Substitutions in a nanobody against SpoIIAA-like

The target is SpoIIAA-like from Lutibacter, possibly one domain of it.

Target sequence: MSKLKSFYIILSESNLVIEHHQGTLNVDSYIKFKKQLLEDPLFKTNMNYYIHLKDVFFSTTKPDIKKYIKYMASIYDIIGNRKLALVTSTPNQVVPITIYKSLEGDLNQESKIFSTTEMALHWLNIDDESIESIINTISEYK

Starting nanobody, numbered sequentially along the chain: QVQLQESGGGLVQPGGSLRLSCAASGTNLGISQVGWYRQAPGKERELVASISGGGIIFYAESVEGRFTISRDNVKNTLYLQMNSLKPEDTAMYYCRDLNTLSWGQGTQVTVSS

Folding the sequences together gives this model.
């Protein structure tokens, strides 16, 4: 079973956090990743998120998703309000994300699912020059 | 302005080791997201390893278990320890600050018998 392999990039001028994940995603490994992201000196409240999930296998149940939502609610003062673009490639990835969206209730976020990086970044209001740079940077991670 | 200077490359036999260094000015490598990239002739540049300000380390699959990224906050220097080197590791190696998108000039690593 492949472990979760993740990275993030903080682009302060674009008010954007890029998360890129591959392998098996479970709630505990993802919370551990988030805690490390929040410790980054460049992290700020009220950033928007691009989350790349095309190479992820979700090992999550509905109770796991509720656990994650409780965690996110507990750190609202740190996270703040955000737009969250989730990029996927398979129907099996969409199911857990759809459950997440149905349960995101009063989390102060707006989330949307995309099949392409370009459409996700457009929705996050990233300019075209920055979109090209971001796509190139992500492609260098293999 | 950020300036990055790589050193430590050279010619080494298969199975050998090298340690690359990247000295920085104009940025704090201890809190930045920084990494090592490489480019072999005729190939696209690829990420080898990175370390974030939050402590997340990423390795390319081709080098995991053989290479180790680290940094020295006192010297403001990024390192790449390369063990069990293979001919396919032959490339120009670059240091990069991902927060400023700045590149170093590169140091050549050549692995040949």
């Amino acid at each position: 079973m492949s472990k979760l392999k993740s990275f993030y990039i903080i682009l302060s001028e674009s008010n954007l956090v890029i998360e890129h994940h591959q392998g098996t995603l479970n709630v505990d490994s993802y919370i551990k990743f988030k805690k490390q992201l929040l410790e980054d000196p460049l992290f700020k409240t009220n950033m928007n998120y691009y989350i790349h999930l095309k190479d992820v296998f979700f090992s999550t149940t509905k109770p796991d998703i509720k656990k994650y939502i409780k965690y996110m609610a507990s750190i609202y003062d740190i996270i703040g309000n955000r737009k969250l673009a989730l990029v996927t490639s398979t129907p099996n990835q969409v199911v857990p994300i759809t459950i997440y969206k149905s349960l995101e209730g009063d989390l102060n976020q707006e989330s949307k699912i995309f099949s392409t990086t370009e459409m996700a970044l457009h929705w996050l209001n990233i300019d075209d020059e920055s979109i090209e740079s971001i796509i190139n940077t992500i492609s260098e991670y293999k | 302005q950020v300036q990055l200077q790589e050193s430590g490359g050279g010619l080494v036999q298969p199975g050998g080791s090298l340690r690359l260094s990247c000295a920085a000015s104009g940025t704090n490598l201890g809190i930045s997201q920084v990494g090592w990239y490489r480019q072999a002739p005729g190939k696209e540049r690829e990420l080898v390893a990175s370390i974030s300000g939050g402590g997340i380390i990423f390795y390319a699959e081709s080098v995991e278990g053989r290479f180790t990224i680290s940094r020295d906050n006192v010297k403001n220097t990024l390192y790449l320890q390369m063990n069990s080197l293979k001919p396919e590791d032959t490339a120009m190696y670059y240091c990069r600050d991902l927060n400023t998108l700045s590149w170093g000039q590169g140091t050549q690593v050549t692995v040949s018998s």

All structures and outcomes here come from computed predictions, and none has been measured.

The first trial evaluates I31->V + F58->L, and this binder is predicted to bind about as strongly as the baseline, the starting design. In CDR1, valine rests on the target's P41 just as isoleucine does. In CDR2, leucine keeps the phenylalanine's contacts with target F7 and Y141 but loses K5. Smaller hydrophobic side chains seem adequate here, and the baseline stays.

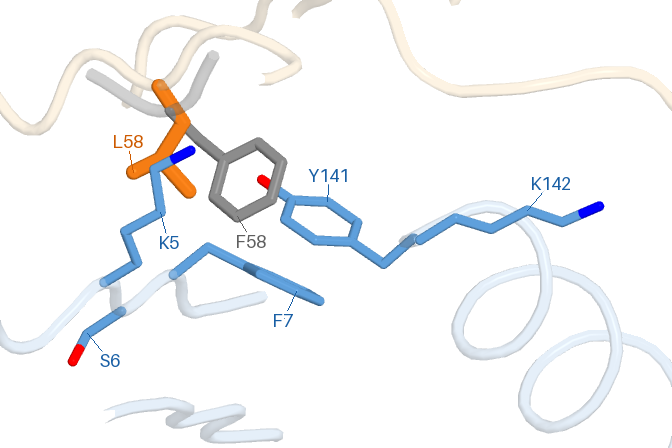
F58->L near target K5, F7 and Y141, with the old side chain in gray, the new one in orange and target residues in blue. These views use one predicted model apiece and draw its polar contacts as dashes; the discussion ignores those that don't recur across predictions.

For I31->D + F58->P, the model expects binding to hold. Aspartate still lies against target P41, so position 31 apparently need not be hydrophobic. Proline reaches only target F7, but binder Q33 gains packing on target Y8, and binder R45 and W103 on target E140, which may compensate. Neither substitution is kept.

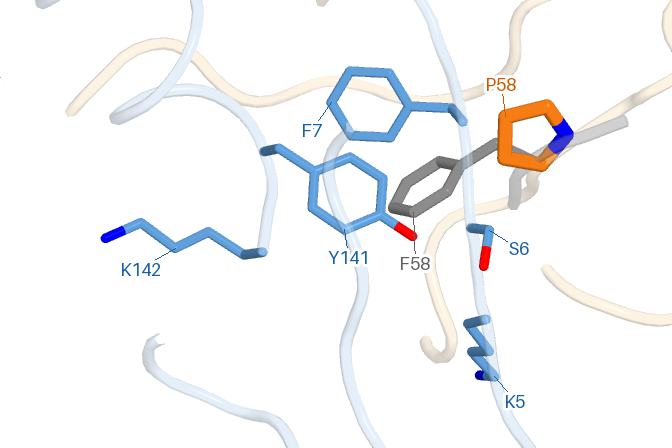
F58->P near target K5, F7 and Y141.

G53->E + G54->D greatly weakens predicted binding. In the baseline, both CDR2 glycines hydrogen bond through their backbones to target D40, and G54 also bonds to target Y8. The variant cannot be placed reliably on the target, so its contacts are unknown. Two acids beside D40 could be repelled, and replacing glycines could distort the turn.

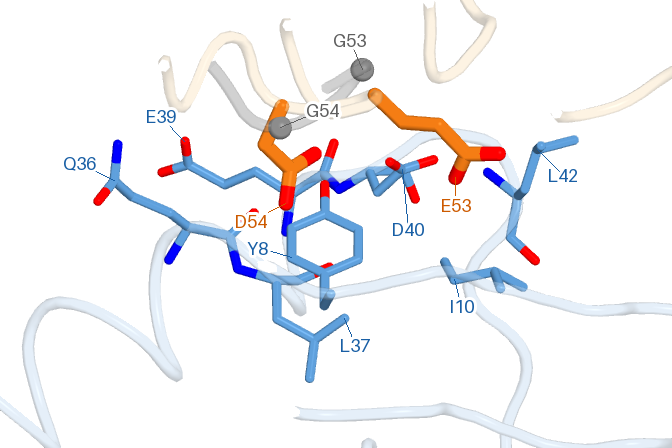
G53->E + G54->D laid onto the earlier design's pose, near target Y8, Q36 and D40.

The next trial evaluates S50->I + G53->K + I56->S, and this binder is predicted to bind far more weakly than the baseline, with no dependable model of the complex. Binder S50 only grazes target Y141, whereas I56 nestles against target Y8, F33 and Q36, a patch that serine would cover poorly. Lysine might seem a good partner for target D40, but the existing bond uses the backbone of G53. Any of the three could be responsible.

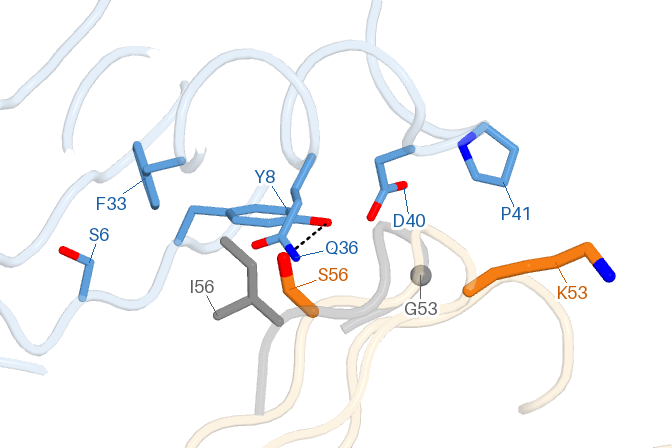
I56->S and G53->K near target Y8, F33, Q36 and D40.

For I56->T + F58->Y + L98->A, the model expects binding to fall sharply, and the binder's position becomes uncertain. Threonine puts a hydroxyl where I56 meets the target's aromatic Y8 and F33, tyrosine adds another where F58 meets target F7 and Y141, and alanine shortens a CDR3 residue that only brushes target T137 and Y141. Since position 58 has accepted leucine and proline, I suspect position 56, though nothing isolates it.

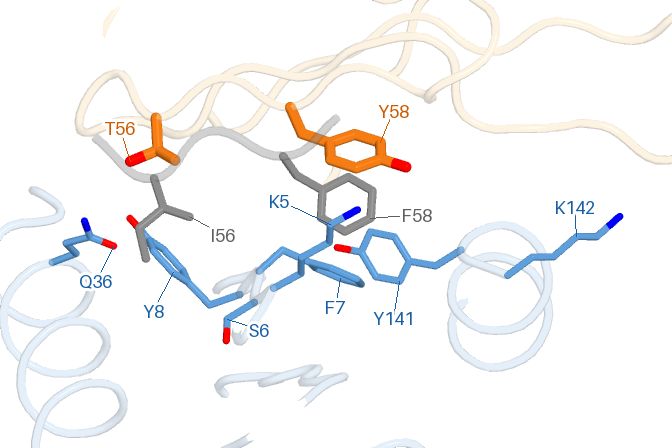
I56->T and F58->Y near target F7, Y8, Q36 and Y141.

I31->A + Q33->L + N99->D weakens predicted binding by a wide margin and leaves no trustworthy pose. In the baseline, I31 sits on target P41, Q33 hydrogen bonds to the backbone of target Y8 and leans on I9, and N99 in CDR3 touches target L42. Leucine cannot make the glutamine's hydrogen bond, and aspartate brings a charge to a hydrophobic neighbor. Both are plausible costs.

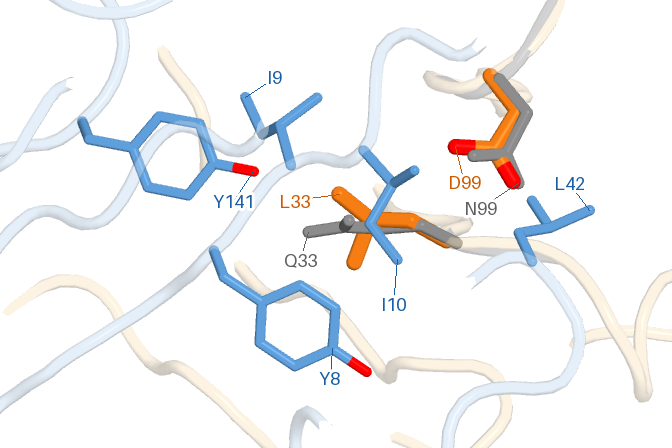
N99->D and Q33->L laid onto the earlier design's pose, near target Y8, I9 and L42.

With G53->R + I56->V, the binder is predicted to bind far more weakly than the baseline, again without a reliable pose. Valine is hydrophobic but has less reach toward target Y8, F33 and Q36. Arginine replaces the glycine bonded to target D40. Both acidic and basic residues at 53 have now accompanied large losses, which suggests a problem of space or backbone shape more than charge.

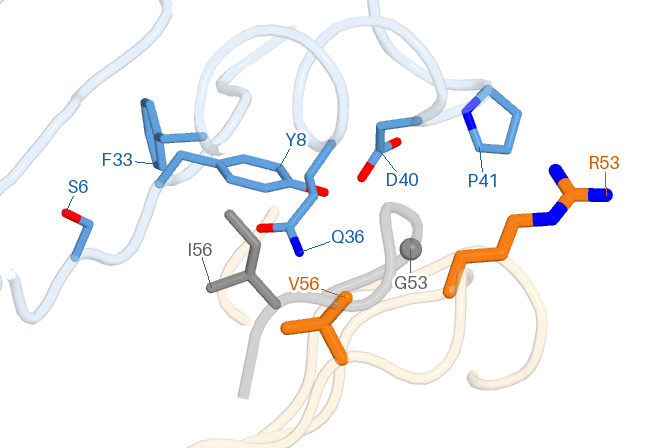
I56->V and G53->R near target Y8, F33 and D40.

For I31->E + N99->S, the model expects binding to rise. Glutamate keeps the contact with target P41, presumably through its methylene groups, while serine only skims target I10 and L42. Binder Q33 moves its hydrogen bond from the backbone of target Y8 to that of I10, and gains packing on I10 and L42. The smaller residue at 99 may make room for this, but the credit belongs to the pair. Both enter the baseline.

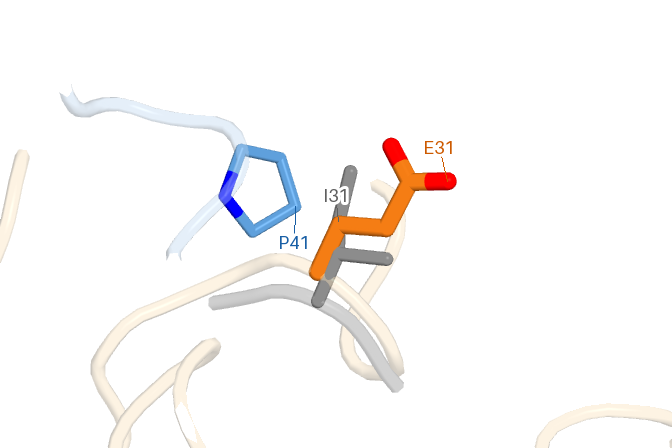
I31->E beside target P41.

Y59->L + L101->V improves predicted binding. Position 59 in CDR2 hydrogen bonds to target K5 through its backbone, which leucine does as well as tyrosine. In CDR3, L101 is in faint contact with target S133 and T137, and valine has no consistent partner. Binder Q33 also stops packing on target I10. These contacts do not explain the gain, but both substitutions are carried forward.

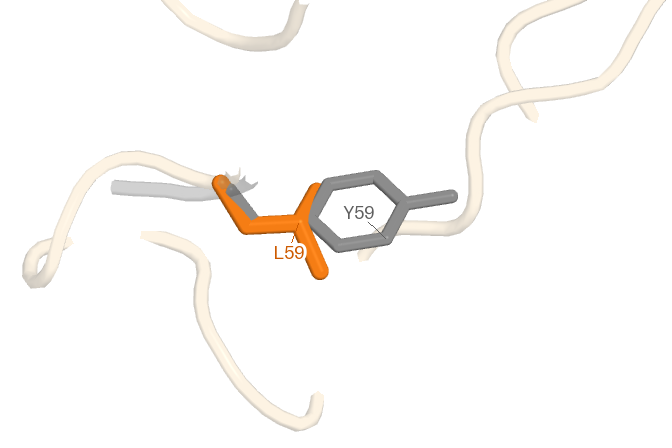
Y59->L, with no target residue close enough to be drawn.

The next trial evaluates S50->D + G55->S + I57->T, and this binder is predicted to bind more strongly than the baseline. Where S50 hardly reaches target Y141, aspartate packs against it and forms a hydrogen bond, a good match for a tyrosine hydroxyl. Positions 55 and 57 remain at the fringe, near target Q36 and S6 respectively, and binder Q33 loses its packing on target I9. The new bond is the likeliest source of the gain. All three join the baseline.

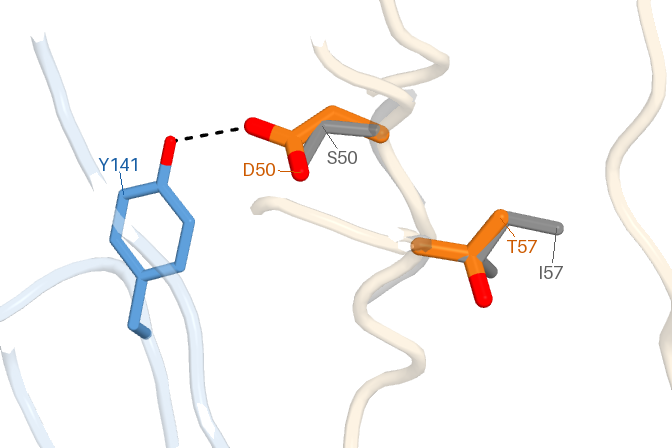
S50->D and I57->T, with target Y141.

For S52->F + I56->W, the model expects binding to fall. Phenylalanine packs on target F7 and Y8 but gives up the serine's hydrogen bond to Y8. Tryptophan keeps the isoleucine's partners, target Y8, F33 and Q36, and adds packing and a hydrogen bond to the backbone at target S6. Binder F58 loses a contact with target K142. The extra aromatic surface apparently does not repay the lost bond or the added bulk, so the baseline stays.

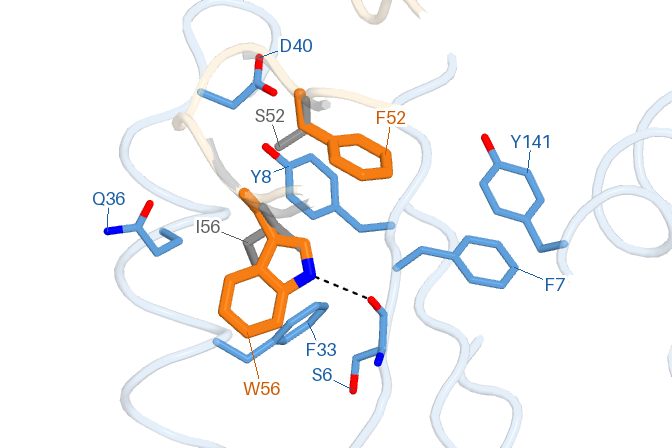
I56->W and S52->F near target S6, F7, Y8 and F33.

S55->L + L98->M + S99->N weakens predicted binding severely, and the complex can no longer be modelled with confidence. All three baseline residues touch the target only lightly: S55 at target Q36, L98 at I9 and Y141, and S99 at L42. Leucine might crowd the CDR2 turn, and asparagine undoes part of an earlier favorable pair, though the starting design accommodates it. The contacts do not account for so large a loss.

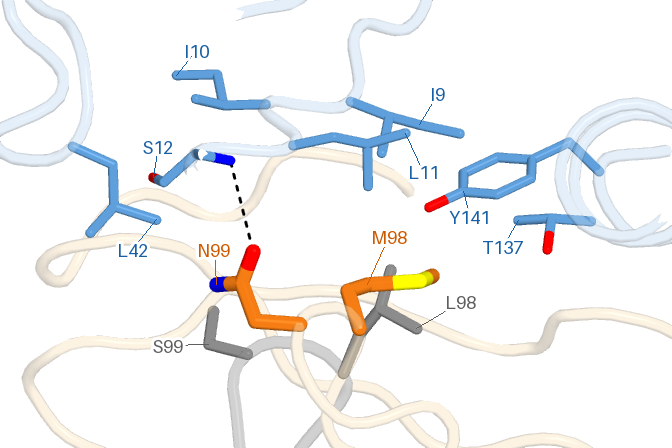
L98->M and S99->N near target I9, L42 and Y141.

With E31->I + D50->S, which restores two starting residues, the binder is predicted to bind more weakly than the baseline. Position 31 rests on target P41 either way. Serine loses the aspartate's hydrogen bond and close packing with target Y141. Binder Q33 also loses its own bond to Y141, while gaining packing on target I9 and a bond to the backbone of I10. This supports a polar network around Y141, although a contribution from E31 cannot be excluded. The reversions are dropped.

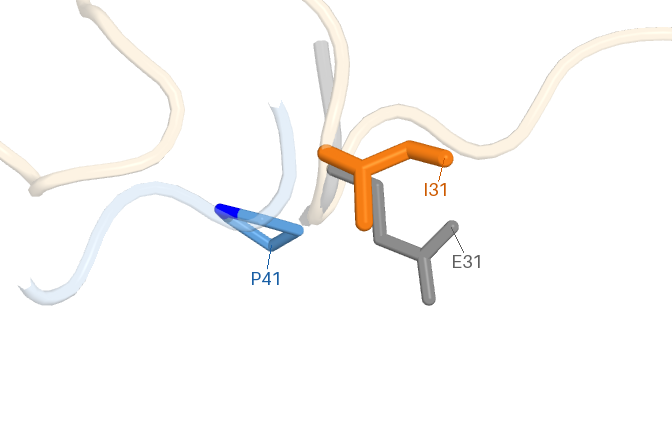
E31->I beside target P41.

For Q33->M + D50->W, the model expects binding to fall steeply, with no reliable placement of the binder. In the baseline both residues hydrogen bond to target Y141, and Q33 also bonds to the backbone of target Y8. Methionine is a poor substitute for an amide, and tryptophan is much bulkier than aspartate, so the pair probably dismantles that network.

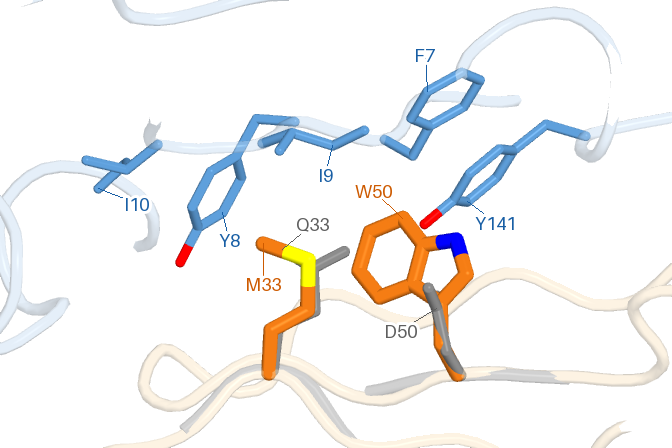
Q33->M + D50->W laid onto the earlier design's pose, near target Y8, I9 and Y141.

G54->K + F58->L greatly weakens predicted binding and leaves the pose unresolved. The baseline's G54 backbone bonds to target Y8 and D40, and F58 lies against target K5, F7, Y141 and K142. Leucine at 58 is tolerated in the first trial, albeit in a different background, so suspicion falls on G54. As at 53, either charge has accompanied a large loss, suggesting that the turn needs glycine.

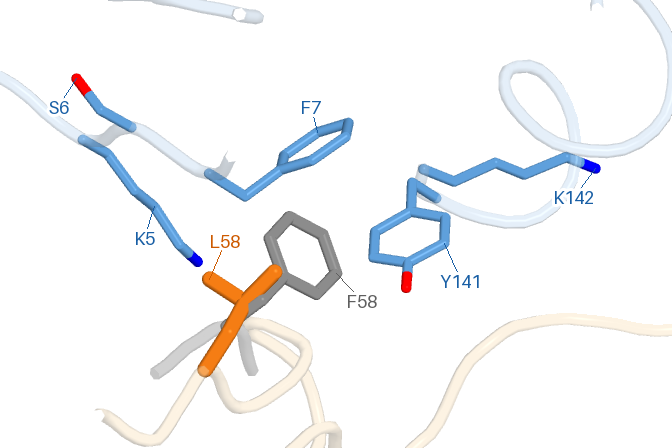
F58->L near target K5, F7, Y141 and K142.

The best design overall carries I31->E + S50->D + G55->S + I57->T + Y59->L + N99->S + L101->V. It is predicted to bind far more strongly than the starting nanobody, with a confidently modelled interface.

Final sequence: QVQLQESGGGLVQPGGSLRLSCAASGTNLGESQVGWYRQAPGKERELVADISGGSITFLAESVEGRFTISRDNVKNTLYLQMNSLKPEDTAMYYCRDLSTVSWGQGTQVTVSS

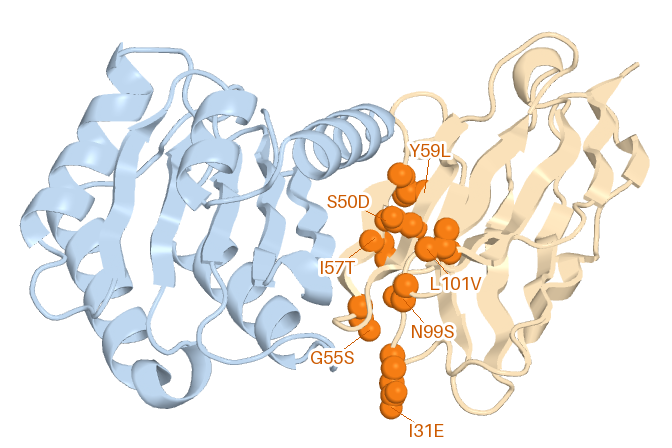
The whole final complex, with the target in pale blue, the binder in pale orange and side chains that differ from the start as orange spheres.

The predictions favor a binder that engages the target's K5 to Y8 strand, the nearby F33, Q36 and D40, and the C-terminal E140 to K142. CDR2 does much of the work. It appears to need glycines at 53 and 54 for backbone bonds to target D40, a small hydrogen-bonding residue at 52 for target Y8, and isoleucine at 56 against target Y8, F33 and Q36. Target Y141 is best served by polar partners, binder D50 and Q33, with L47 and F58 packing against it. Target E140 pairs with binder R96 in a salt bridge and Y37 in a hydrogen bond, target K5 forms a salt bridge with binder E64, and target K142 bonds backbone to backbone with binder E61, though no trial substitutes these binder residues.

Positions 31 and 58 look more forgiving, position 59 binds through its backbone, and serine at 99 belongs to a favored pair. The predictions argue against charged side chains at 53 and 54, smaller or much larger ones at 56, and hydrophobic replacements for the hydrogen-bonding residues at 33, 50 and 52. Since every trial combines substitutions, these preferences for single positions remain inferences.